The target is the endodeoxyribonuclease RusA from Micrococcales, possibly a single domain of it.

Target sequence: MKVDFLIPQAMILTSNQRLNPHVKAKKTKALRQLAESESRGLRGPTPCRVIAWLGFQDRRRRDAPNWWPTIKALIDGMVDAGVWEDDNSTIIQGPDHRILDYRCQKGHVYVSIEIGPPEPARSSFLEHAKS

Starting binder sequence: EDLYEAFKRAYRLYPKNPESVRIAMKFYLSDHPEAEKILDALEEFLKEHPGDEEALAEFIKKYLQ

Folding the sequences together gives this model.
Amino acid sequence: MKVDFLIPQAMILTSNQRLNPHVKAKKTKALRQLAESESRGLRGPTPCRVIAWLGFQDRRRRDAPNWWPTIKALIDGMVDAGVWEDDNSTIIQGPDHRILDYRCQKGHVYVSIEIGPPEPARSSFLEHAKS
Amino acid sequence: EDLYEAFKRAYRLYPKNPESVRIAMKFYLSDHPEAEKILDALEEFLKEHPGDEEALAEFIKKYLQ
């Protein structure tokens, strides 16, 4: 399942910003409320794997993890909406931050939060132990 | 004019969800002296006229010009 956002650049938080705490709080609240509003009534699997896809207005090279403060606020909003019944971070794998080969509208950042089944990294080990 | 363009942007982003439009508009209007009044009118309008572009044009004319 996916929840998609087209976010005004002025609402975006990055790890490289030095913001007045009130400005940062305002942006964080807006992102959290937006995600809660857009994901109301959705339910994700528990446990799950989350990938945050980022689409930008140009093709400049970017370090996708720099946008983790924006993604964090969006995930918190989705928890507020009840997308996950439990806000235990050990249940959510990730999010992984990835860049889309996509040019979004000028003055915005596109974010797609993909929710899927957890990665079965340990299943072959457990199958061996069962036998 | 800036307000008009902000409203069009917010409506275009989330045309079926008045709460999301309100949240985006709040960010665009953060320094506007009548922001809360405009946001209240917008939310009421969007509940009454979901996806009605003709009614939207009348709203803009009434409140933003």

All structures and binding effects here are model predictions, and experiments might show something different.

## Trial 1: S20N

S20N enlarges a small polar side chain in the binder's second helix. The starting design has no reliable pose, so S20 has no assigned partners. With this mutation, the starting design is predicted to remain the better binder. The variant cannot be placed reliably either, leaving no contacts to explain the drop, and the mutation is discarded.

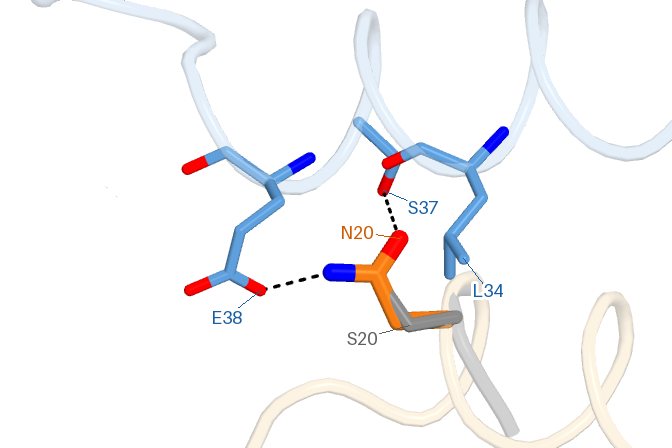
S20N near target L34, S37 and E38, with the old side chain gray, the new one orange and target residues blue. In every panel, a dashed line is a polar contact in that particular model; the text counts only contacts that most of the models share.

## Trial 2: L13M

L13M replaces a first-helix leucine, also without assigned partners, with flexible methionine. Predicted affinity is about the same. M13 rests against target strand residues D4, F5 and L6, but trading hydrophobic side chains of similar size apparently gains little. The working design keeps L13.

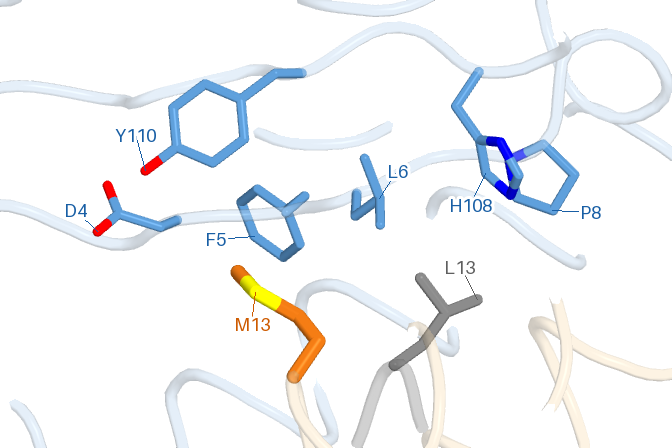
L13M beside target D4, F5, L6, P8 and H108.

## Trial 3: K8R/A24V

K8R keeps a positive charge in the first helix, and A24V adds hydrophobic bulk to the second. Neither old residue has assigned contacts. With both, the binder is expected to bind more tightly, and this becomes the working design.

The binder now has a defined pose, in which R8 makes no lasting contact and V24 only grazes target P8 and M11. Such sparse contacts do not explain the gain, and neither mutation can be credited alone.

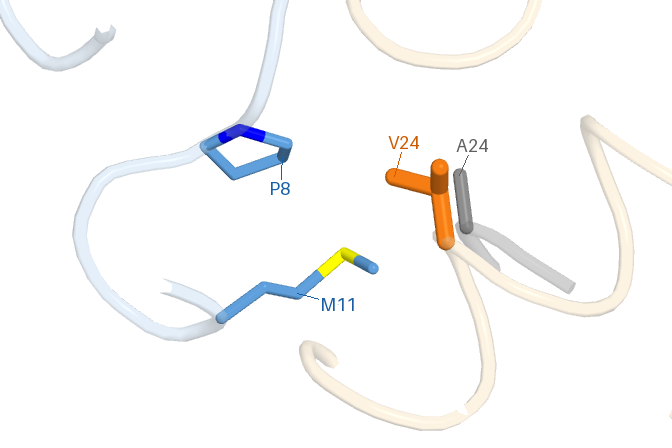
A24V near target P8 and M11.

## Trial 4: Y14K/S20N/F27Q

Binder Y14 hydrogen-bonds to the backbone of target L6 and lies against L34 and E38. Binder S20 hydrogen-bonds to target S37 and E38, while binder F27 nestles among target A10, M11, K26, K27 and A30. Applied to the working design, Y14K/S20N/F27Q strongly disfavors binding in the prediction.

The defined pose is lost, and the set is discarded. Replacing two aromatic rings with flexible polar chains probably removes much hydrophobic packing, though the three effects cannot be separated.

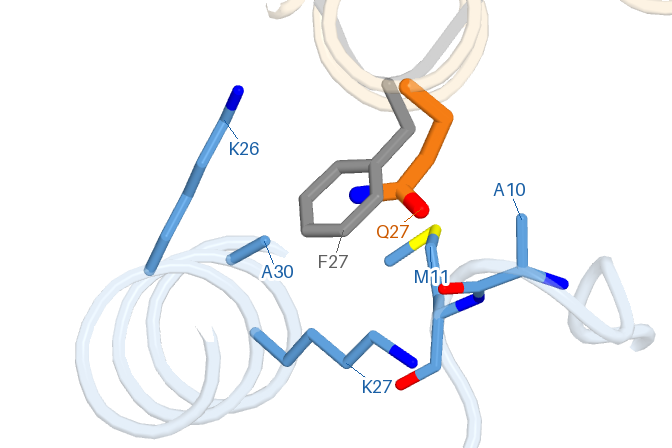
F27Q, laid onto the earlier design's pose, among target A10, M11, K26, K27 and A30.

## Trial 5: S20N

S20N now comes alone, replacing the hydroxyl that bonds to target S37 and E38. With it, the working design is predicted to remain the better binder, so S20 stays. The variant has no dependable pose. Asparagine can form hydrogen bonds too, which suggests that the difficulty is its greater size or different geometry.

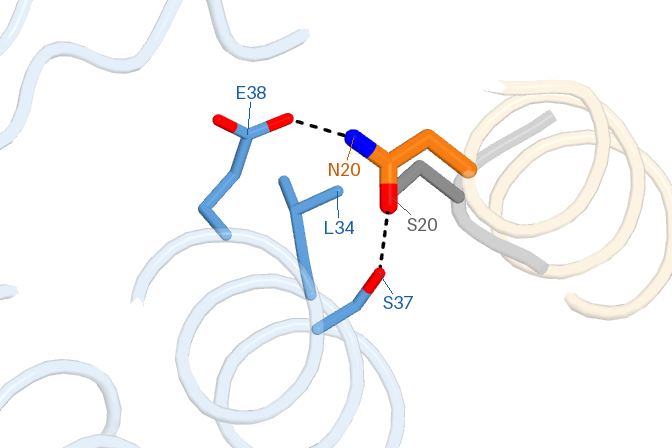
S20N beside target L34, S37 and E38.

## Trial 6: S20L

S20L puts a branched hydrocarbon in place of the same link to target S37 and E38. Predicted affinity is greatly reduced. Again no pose is reliable, and the mutation is dropped. Leucine likely crowds the site while offering its polar groups no hydrogen-bonding partner.

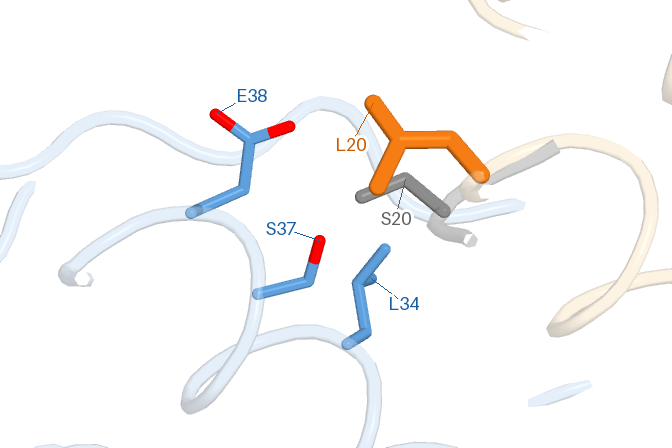
S20L beside target L34, S37 and E38.

## Trial 7: L13A

L13A trims a side chain that sits against target L6, P8 and H108. The binder is expected to bind more tightly, and L13A joins the working design.

A13 touches only target L6, while binder R9 gains a hydrogen bond to the backbone of target K106. Since methionine made little difference earlier, less bulk may be what lets the first helix settle against the target's strands. A residue can touch many neighbors without being the best fit.

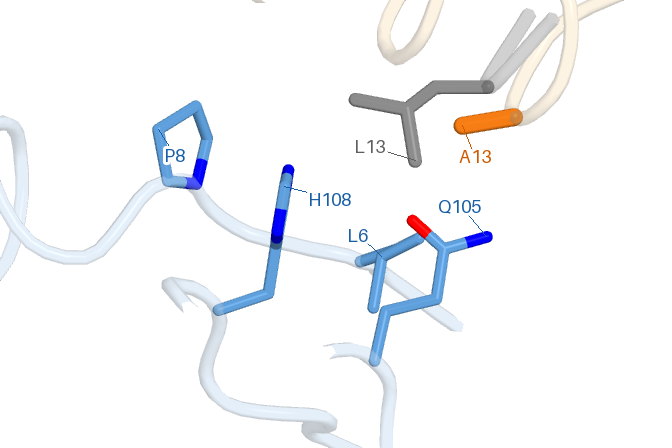
L13A near target L6, P8, Q105 and H108.

## Trial 8: S30D

S30D adds a negative charge to a binder loop, where serine hydrogen-bonds to target K26. Applied to the working design, it is roughly neutral for predicted binding.

D30 packs against that lysine and forms a salt bridge with it, and the backbone of binder F27 gains a hydrogen bond to it as well. Charged groups give up favorable interactions with water when they pair, which may cancel the benefit. S30 is retained.

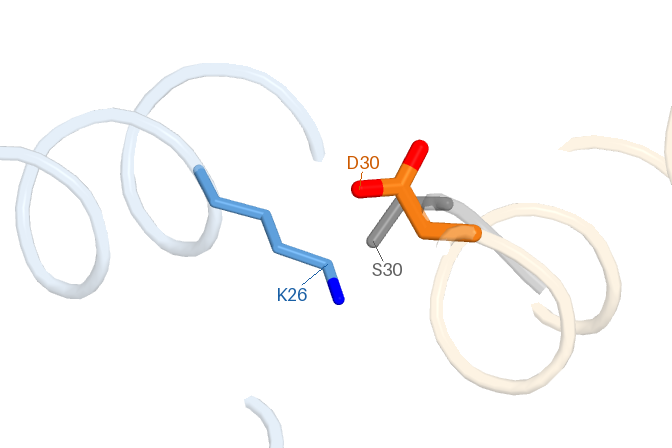
S30D beside target K26.

## Trial 9: S20F

S20F introduces an aromatic ring where serine bonds to target S37 through its backbone, also bonds to S37 and E38 through its side chain, and fits against E38. The working design is predicted to remain by far the better binder. The variant has no trustworthy pose and is set aside. As with leucine, a large nonpolar group seems incompatible with this close polar contact.

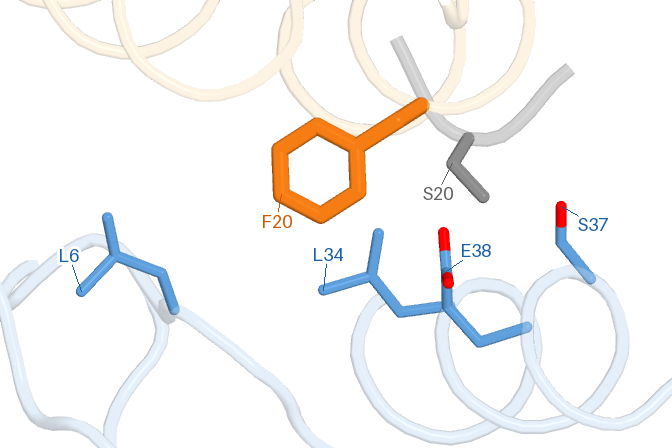
S20F among target L6, L34, S37 and E38.

## Trial 10: Y4E

Y4E replaces a first-helix tyrosine that has no lasting contact with the target. Predicted affinity is greatly improved, and the mutation is carried forward.

E4 makes no lasting contact either. The backbone of binder F27 gains a hydrogen bond to target K26, while binder R9 loses its bond to target K106, an exchange that hardly explains so large a gain. Glutamate near a helix's N-terminus often stabilizes it, and the binder's overall charge also shifts, so the effect may be indirect.

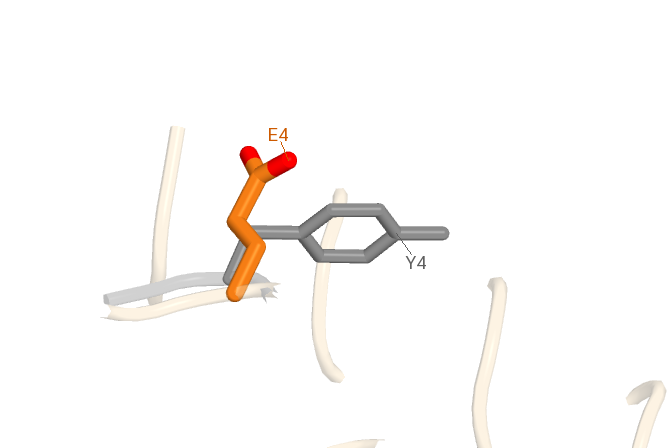
Y4E, with no target residue close enough to be drawn.

## Trial 11: R9A/R12A/S20N

Binder R9 lies against target Q105 and H108, binder R12 has no persistent partner, and binder S20 holds target S37 and E38. With R9A/R12A/S20N, the binder is expected to bind much less tightly, and the set is rejected.

A9 only brushes R9's former partners, and A12 has none. N20 still bonds to target S37 and E38 and touches L34, but lacks serine's backbone bond. Binder V24 loses its packing on target M11, and binder F27 its bond to target K26. Given its earlier results, S20N is the likeliest cause, perhaps by displacing the second helix.

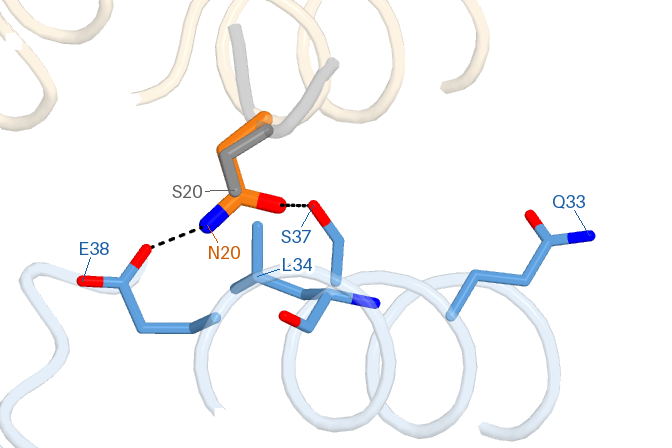
S20N near target Q33, L34, S37 and E38.

## Trial 12: Y14F/F27Q

Y14F removes the hydroxyl from the tyrosine that bonds to target L6 and rests on L34 and E38. F27Q replaces the ring lying among target A10, M11, K26, K27 and A30. Together they strongly disfavor predicted binding.

No reliable pose remains, and neither is kept. Both failed sets containing F27Q also alter Y14, so the lost ring, the lost hydroxyl or both could be responsible.

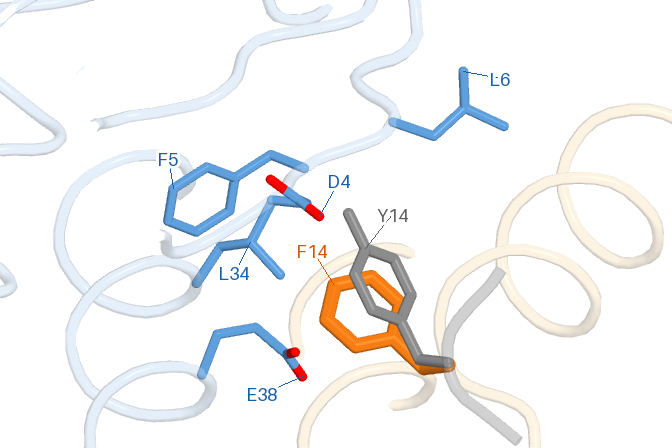
Y14F, laid onto the earlier design's pose, near target L6, L34 and E38.

## Trial 13: S20E

S20E places a longer, acidic side chain where serine bonds to target S37 and E38. The working design is predicted to remain much the better binder and stays unchanged.

E20 bonds to target S37 and packs against L34 and E38, but its negative charge sits close to that of E38. Binder R9, A13 and Y14 lose packing on target Q105, L6 and L34, respectively. Repulsion probably compounds the problem of size.

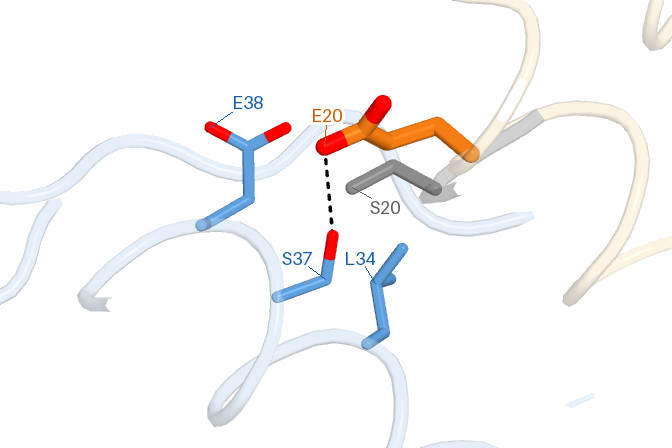
S20E beside target L34, S37 and E38.

## Trial 14: R12A/S20N/S30E

This set changes binder R12, which has no regular partner, S20, which bonds to target S37 and E38, and S30, which bonds to target K26. Predicted affinity after R12A/S20N/S30E is greatly reduced, and the set is dropped.

A12 has no partner, and E30 forms a salt bridge with target K26. N20 bonds to target E38 and the backbone of L34, but no longer to S37. Other contacts shuffle: binder E19 replaces N17 in bonding to target S37, and binder I23 leaves target L34. Asparagine again plausibly disturbs the fit, though it is not isolated here.

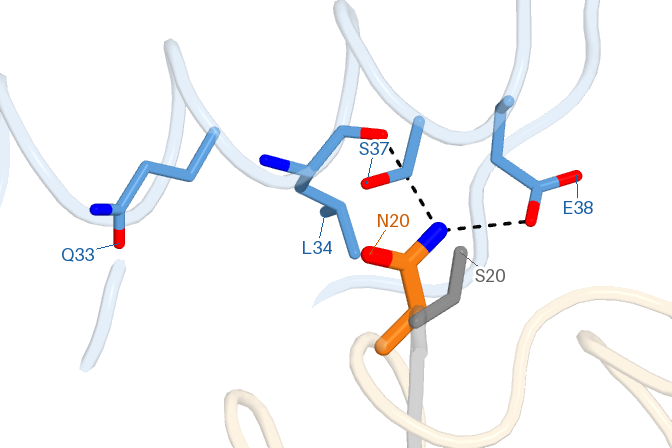
S20N among target Q33, L34, S37 and E38.

## Trial 15: D2S/R9A/R12A

Of these binder residues, only R9 has regular contacts, with target Q105 and H108. With D2S/R9A/R12A, the binder is expected to bind more tightly, and all three enter the working design.

A9 still touches target H108, S2 and A12 have no partners, and binder F27 loses its backbone bond to target K26. The contacts do not account for the gain, and no single mutation can claim it. Removing both arginines is evidently tolerable here, which strengthens the case against S20N in trial 11.

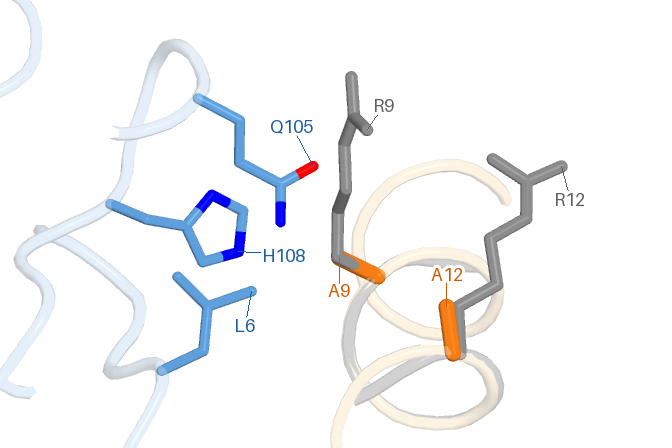
R9A/R12A near target L6, Q105 and H108.

## Trial 16: Y14W/S30W

Y14W/S30W puts tryptophan in place of the tyrosine that bonds to the backbone of target L6 and the serine that bonds to target K26. Applied to the working design, the pair disfavors predicted binding and is not kept.

W14 packs against target L6, L34 and E38 and bonds to E38, while W30 lies against target V23 and K26. Both original hydrogen bonds are gone, and the added packing apparently does not compensate. Either mutation could be responsible.

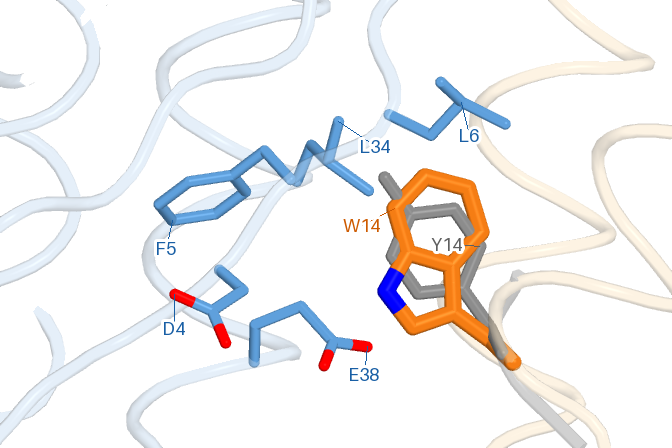
Y14W among target L6, L34 and E38.

## What the target wants

The best design carries D2S/Y4E/K8R/R9A/R12A/L13A/A24V. It has a confidently modelled interface and is predicted to bind far better than the start.

Final binder sequence: ESLEEAFRAAYAAYPKNPESVRIVMKFYLSDHPEAEKILDALEEFLKEHPGDEEALAEFIKKYLQ

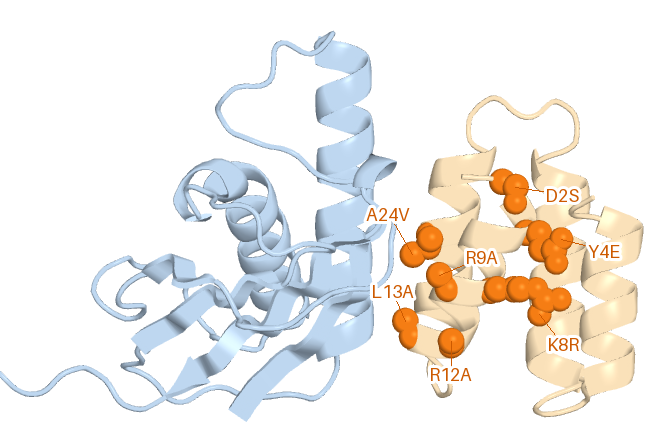
The final complex, with the target pale blue, the binder pale orange and side chains that differ from the start as orange spheres.

The predictions most clearly favor serine at binder position 20, facing target S37 and E38. Every replacement tried is larger and fares worse, whether polar, hydrophobic or acidic. Binder N17 bonds to the same target pair, and binder E19 forms a salt bridge with target R40, though neither was varied.

The predictions also favor keeping binder Y14, which combines packing with a bond to the target's L6 backbone, and binder F27, whose ring lies by target A10, M11 and A30. Neither was changed alone. Binder I23 and V24 add hydrophobic packing on target L34, and binder Y28 covers target P8.

Facing the target's strands, alanine is favored at binder position 13 and tolerated at 9. Target K26 pairs with binder S30 and D31, and an extra acid at 30 brings no clear predicted gain. Away from the interface, glutamate is strongly favored over tyrosine at binder position 4. The predictions argue against bulk at binder positions 13 and 20, negative charge at 20 beside target E38, and replacing Y14 and F27 together.